Interviewer: A loop tyrosine stands out at this site on a Geobacteraceae DNA-binding protein, beside helices bearing hydrophobic and acidic side chains.

The target is: MKPETVEWVDKADADLDTAKREVAIVESPNYDAVCFHSQQCAEKYLKAVMVEDGLRVPRIHDLEALLNLLTSQHPELQKVIHLARILSAMAVEVRYPGMTADEDDAEESVRAAVAIREVVRVVFGC

The starting minibinder is: PSAEEREELRERLEEQRERLREVRAEDPGADPNDEIIYSFVARKLERFLELDLEDEELFELAARMARLFEKFIDYLAEQARRRRRRRHQ

Modelled complex:
């Protein structure tokens, strides 16, 4: 992997590590933060693929939009489009007053981010 | 939102909940990623059916989520059909 790709992957992994630590907190975990960092992990992994392919990283935060730019060269990424939609939906939902992620939302967000990471790691040949 | 708009959205969510239950009942071999999607949509449908849809912002959110639920359920239905075909070959 190129040095810049490794930097994106390292930042993505740091986001996932933060999400995993937060979801495991016994007293007053911030589940909104878990969902946020899970989405950030996925976003950075997709941007890492773009860097490795020699593409410019767009100023896009929409996971589906990023995936649409990548699936022609990496058709295996098509399999994670709906997991990316889950992460995007949680990021939107928690912005509304009166809406807060619960433990199940957070755990599903972490699982979705892990699943996306595993498919991207196959793209990298890891 | 009007009383009619709230009732229409609630009916849409209820229909989605019933459709999801039917698709899931006939899909015992769903893979782990599809199980994540089933679980997400099932939990969210129950949550959004309990929301106060008189609140304009919550109504807007529920309407956005209903459109996403449609996409998820369509996807799951197609996967369930493909899995059933494989089992009967």
């Amino acid at each position: 992997m190129k040095p810049e790709t490794v930097e994106w992957v390292d930042k993505a992994d740091a986001d996932l590590d933060t999400a995993k630590r937060e979801v495991a907190i016994v007293e007053s975990p911030n589940y909104d933060a878990v969902c946020f960092h899970s989405q950030q992990c996925a976003e950075k992994y997709l941007k890492a693929v773009m860097v490795e392919d020699g593409l410019r990283v767009p100023r896009i935060h929409d996971l589906e939009a990023l995936l649409n730019l990548l699936t022609s060269q990496h058709p295996e990424l098509q399999k994670v489009i709906h997991l990316a939609r889950i992460l995007s939906a949680m990021a939107v939902e928690v912005r509304y007053p009166g809406m807060t992620a619960d433990e199940d939302d957070a755990e599903e967000s972490v699982r979705a981010a892990v699943a996306i990471r595993e498919v991207v790691r196959v793209v990298f040949g890891c | 939102p009007s009383a009619e708009e709230r009732e229409e959205l609630r009916e849409r969510l209820e229909e989605q909940r019933e459709r999801l239950r039917e698709v899931r009942a006939e899909d015992p071999g769903a893979d782990p990623n599809d199980e994540i999607i089933y679980s997400f949509v099932a939990r969210k449908l129950e949550r959004f059916l309990e929301l106060d849809l008189e609140d304009e912002e919550l109504f807007e959110l529920a309407a956005r989520m209903a459109r996403l639920f449609e996409k998820f359920i369509d996807y799951l239905a197609e996967q369930a059909r493909r899995r059933r075909r494989r089992r009967h070959q």

How should we read the outcomes?

Designer: All structures and binding effects here come from computation, and none is an experimental measurement.

Interviewer: With the starting binder as the baseline, what does K44N do?

Designer: It is predicted to impair binding greatly. K44, on the binder's second helix, lies against target M90 and forms salt bridges with E93 and D105. The shorter, neutral asparagine only grazes E93, so losing reach and charge probably hurts.

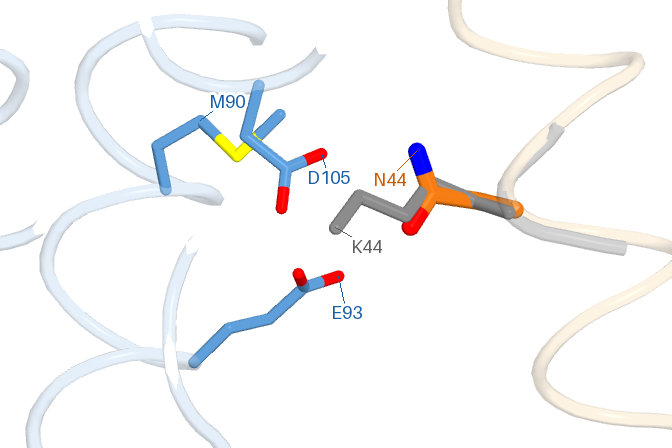
K44N near target M90, E93 and D105, with the old side chain gray, the new one orange and target residues blue. Throughout, dashed lines are the polar contacts of just the one model drawn; the text counts only contacts that most of the models share.

Interviewer: What about L51D+K71E?

Designer: Predicted affinity is essentially unchanged, and the baseline stays. On the binder's third helix, E71 turns a like-charge pairing with target R85 into a salt bridge, while loop residue 51 loses target M99. The effects may cancel.

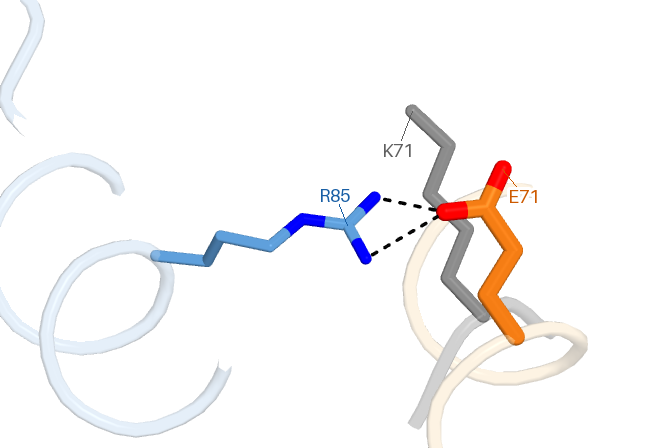
K71E beside target R85.

Interviewer: And R43K?

Designer: This mutant is a poorer predicted binder. The second-helix arginine forms salt bridges with target D102, D105 and E108. Lysine keeps the aspartates but misses E108, which also loses its hydrogen bond to binder S39. Arginine's broader charged group seems to span this acidic cluster better.

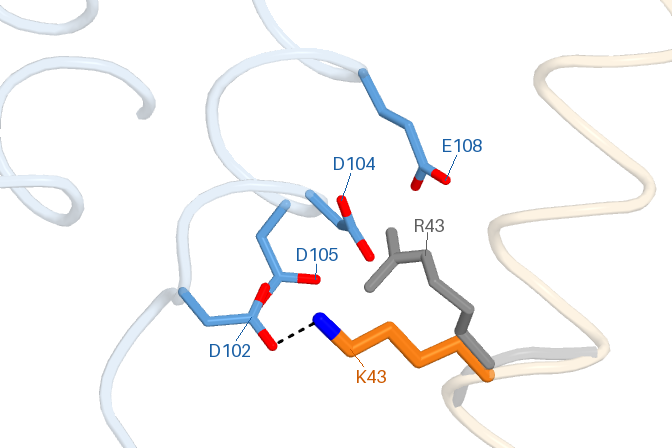
R43K among target D102, D104, D105 and E108.

Interviewer: How does K44Y+L58H fare?

Designer: It comes out ahead in the prediction and becomes the baseline. Tyrosine trades lysine's salt bridges for contact with target V94 and hydrogen bonds to R95 and D105. On the third helix, histidine meets target Y96 where leucine met M99. Either mutation could be responsible.

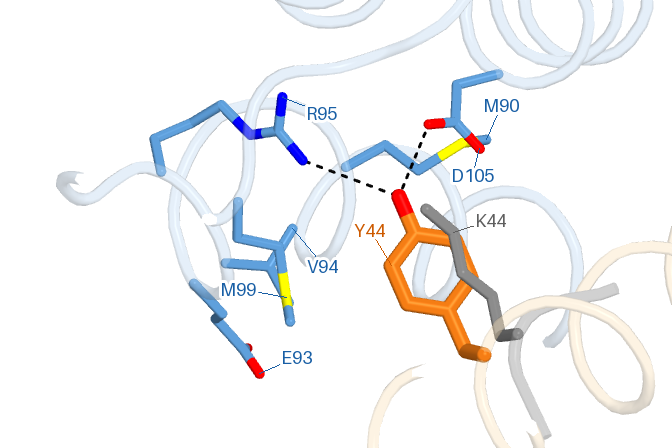
K44Y with target M90, E93, V94, R95 and D105.

Interviewer: What happens with H58E+Y75Q?

Designer: Predicted affinity decreases sharply. These third-helix positions still touch target Y96 and H82 respectively, so the contacts don't explain it. Glutamine does lack a ring to lay against histidine, and glutamate adds negative charge facing an acidic site.

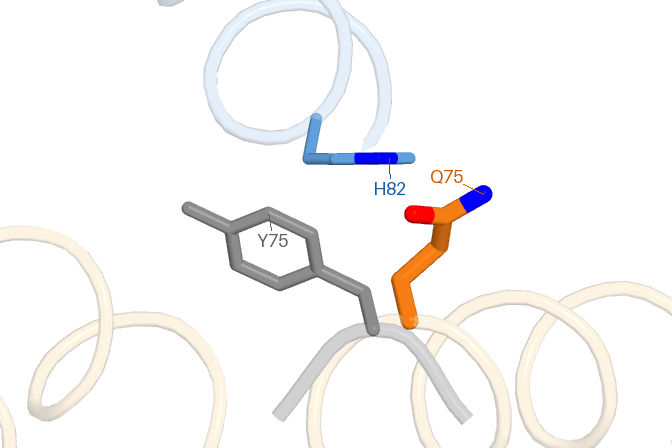
Y75Q beside target H82.

Interviewer: And F48I+M65I?

Designer: It is far inferior by the score. Binder F48 rests against target M99, which isoleucine hardly reaches, although I65 sits more firmly against target V94 than methionine does. Lost aromatic surface may matter, as may placing beta-branched residues in both contacting helices.

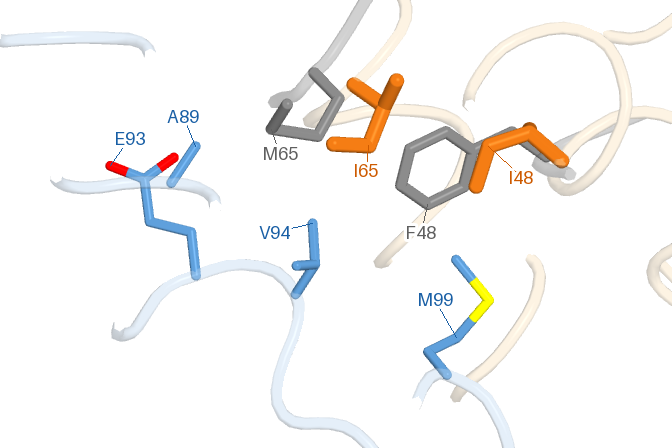
F48I+M65I with target A89, E93, V94 and M99.

Interviewer: What does E18R+S39D give?

Designer: A much poorer predicted binder, with no reliable placement on the target. In the baseline, first-helix E18 makes no lasting contact, while S39 hydrogen-bonds to target E108. Aspartate would plausibly repel that glutamate, though the mutations aren't separated.

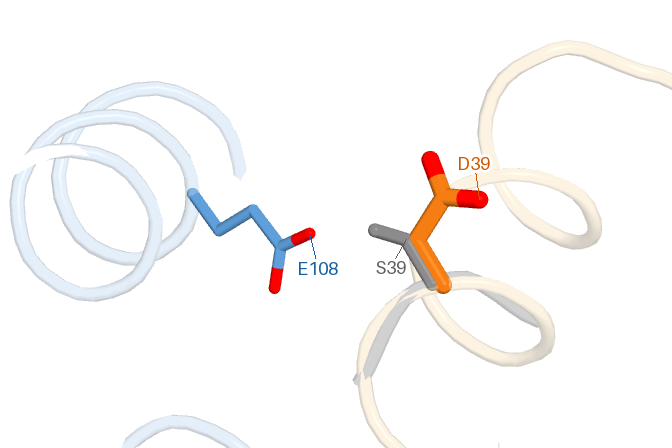
S39D with target E108.

Interviewer: How about L61M?

Designer: It comes out about level in the prediction, so leucine stays. Both side chains reach target V94 and Y96 from the third helix, and methionine exchanges E93 for M99, apparently an even trade.

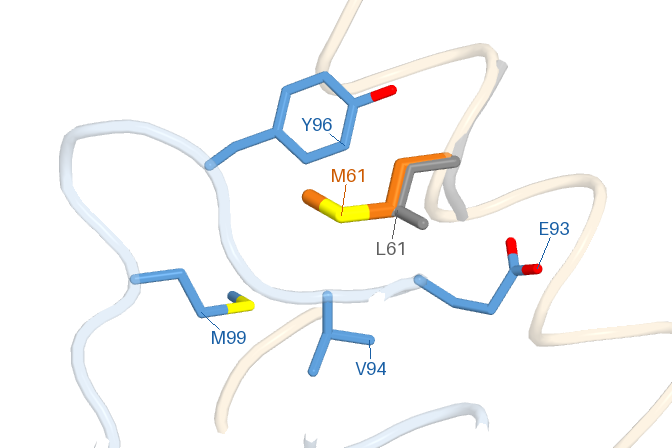
L61M among target E93, V94, Y96 and M99.

Interviewer: What does R43K do alongside binder Y44?

Designer: It comes out far behind in the prediction. Lysine gains a salt bridge to target D102 and keeps D105, but loses D104 and E108. Both lysine mutants miss E108, suggesting that positive charge alone is insufficient here.

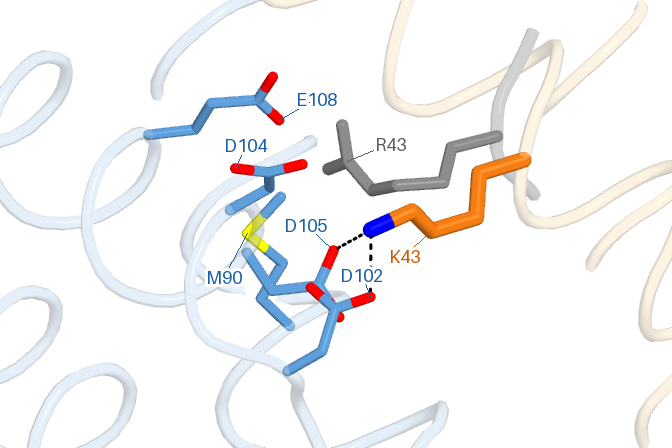
R43K near target D102, D104, D105 and E108.

Interviewer: And I36L+K71I?

Designer: Predicted affinity increases, and both mutations enter the baseline. On the second helix, leucine keeps target L83 and R111 and adds I86, E108 and A112. Binder I71 only brushes target H82 and R85, but no longer holds a positive charge near that arginine. Closer packing, less repulsion or both could contribute.

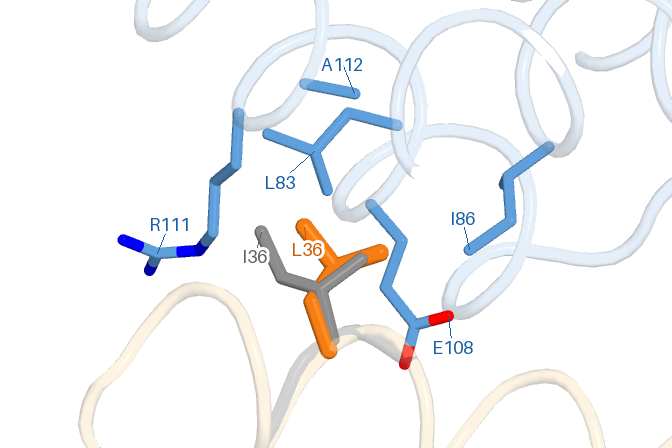
I36L with target L83, I86, E108, R111 and A112.

Interviewer: What about R47H+L51F?

Designer: This mutant is inferior by the score. Second-helix R47 pairs with target D102 and D105, whereas the shorter, mostly neutral histidine finds no stable partner. Phenylalanine reaches target M99, but binder F48 loses it, so there seems to be little compensation.

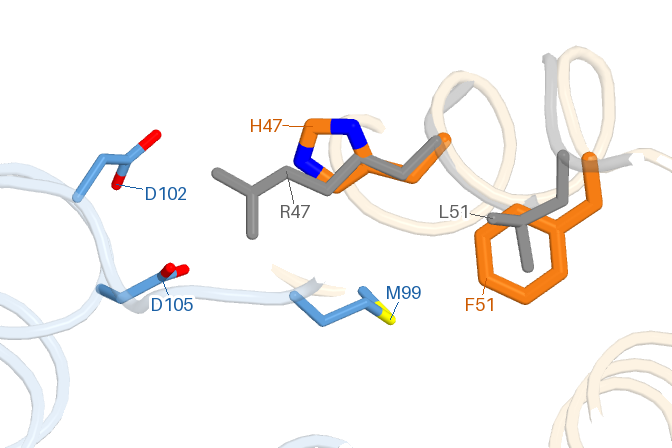
R47H+L51F near target M99, D102 and D105.

Interviewer: How does L36F+I71A compare?

Designer: It is predicted to impair binding substantially. Phenylalanine keeps most of leucine's neighbours but loses target R111, and alanine gives up the light touch on target H82 and R85. Binder F40 also loses target A89, so the added ring may disturb nearby packing.

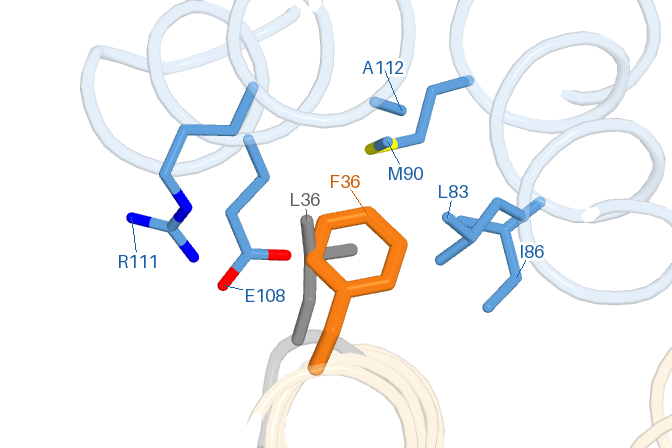
L36F among target L83, I86, E108, R111 and A112.

Interviewer: And Y44H+Y75Q?

Designer: Predicted affinity decreases steeply. Histidine swaps target V94 for M90, keeps a hydrogen bond to D105 and adds one to E93, while glutamine adds one to target H82. Those gains don't explain the drop, though binder R64 does lose a salt bridge to target E93. Both mutants containing Y75Q fall well behind, hinting that its ring matters.

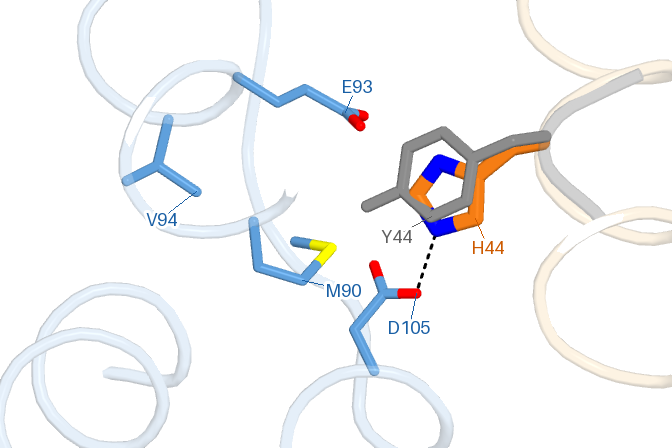
Y44H with target M90, E93, V94 and D105.

Interviewer: What does Y44K do?

Designer: It is predicted to improve binding and becomes the baseline. The restored lysine leaves target V94 and regains M90 and the salt bridges to E93 and D105. Binder R43 and R47 also recover bridges to target D102 and E93 respectively. The earlier gain may therefore owe more to L58H than to K44Y, although the background now differs.

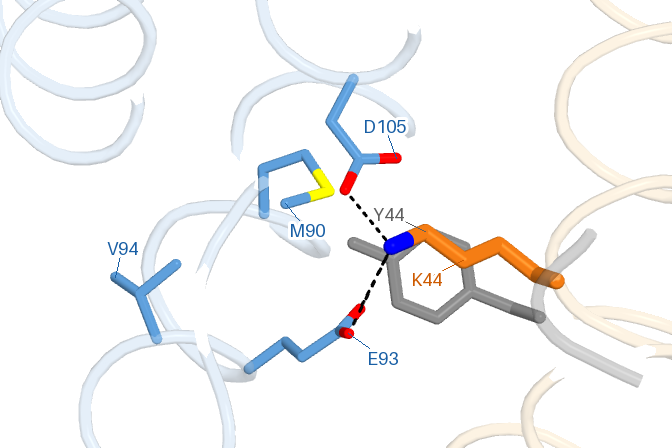
Y44K with target M90, E93, V94 and D105.

Interviewer: How about F40I+L51R?

Designer: It is a far poorer predicted binder. Isoleucine on the second helix still touches target I86 and M90 and adds E108, while arginine keeps target M99 and hydrogen-bonds to the G98 backbone. However, binder S39 loses its hydrogen bond to target E108. That loss or the missing ring may outweigh the additions.

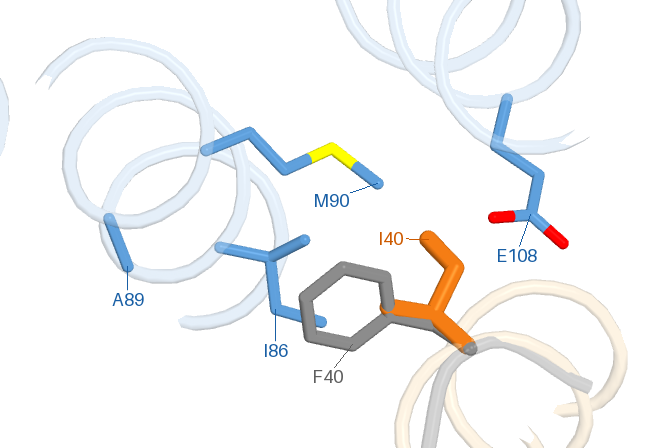
F40I near target I86, A89, M90 and E108.

Interviewer: And L61F?

Designer: It comes out behind in the prediction. Phenylalanine keeps target E93, Y96 and M99 and adds V92, but binder F48 loses M99. Since flexible methionine is tolerated here, the rigid ring may crowd its neighbours.

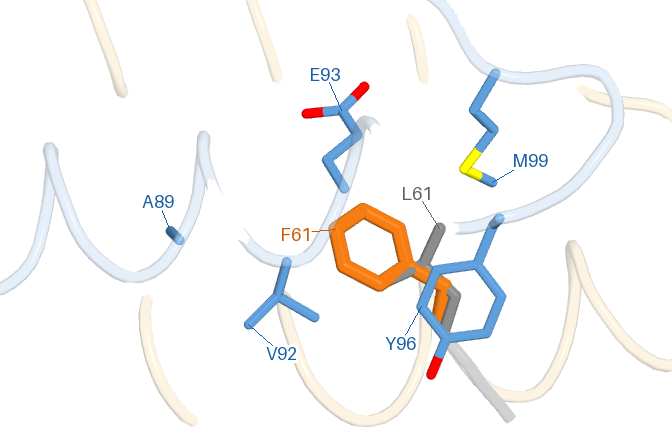
L61F among target V92, E93, Y96 and M99.

Interviewer: Which design is best overall?

Designer: The one carrying I36L+L58H+K71I, a far better predicted binder than the start: PSAEEREELRERLEEQRERLREVRAEDPGADPNDELIYSFVARKLERFLELDLEDEEHFELAARMARLFEIFIDYLAEQARRRRRRRHQ

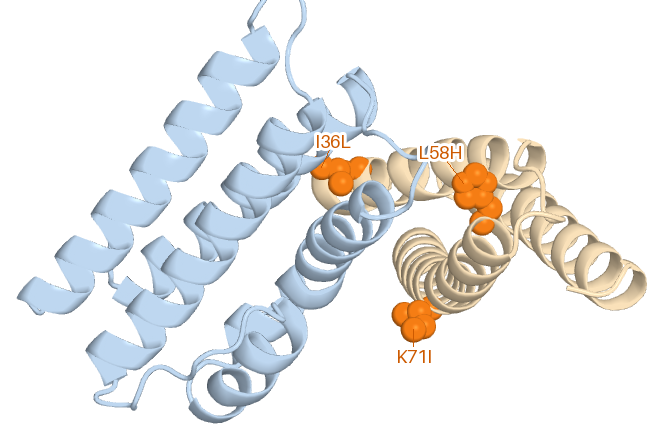
The final complex, with the target pale blue, the binder pale orange and I36L+L58H+K71I as orange spheres.

Interviewer: What does this target want from a binder?

Designer: The predictions favor long, positive side chains facing target E93, D102, D105 and E108. The binder supplies R43, K44 and R47, with neutral S39 hydrogen-bonding alongside.

Around them, they favor hydrophobic contacts: binder F40 against target I86 and M90, binder F48 against target M99, leucine or methionine at 61 against target Y96, and binder F72 and Y75 against target H82. Binder L36, H58 and uncharged I71 belong to the preferred combination, though none is assessed alone.

They disfavor shortening the basic residues or putting phenylalanine at 61. Paired mutations also caution against an acid at 39, a ring at 36, and removing the rings at 40, 48 or 75, even when the mutant gains contacts.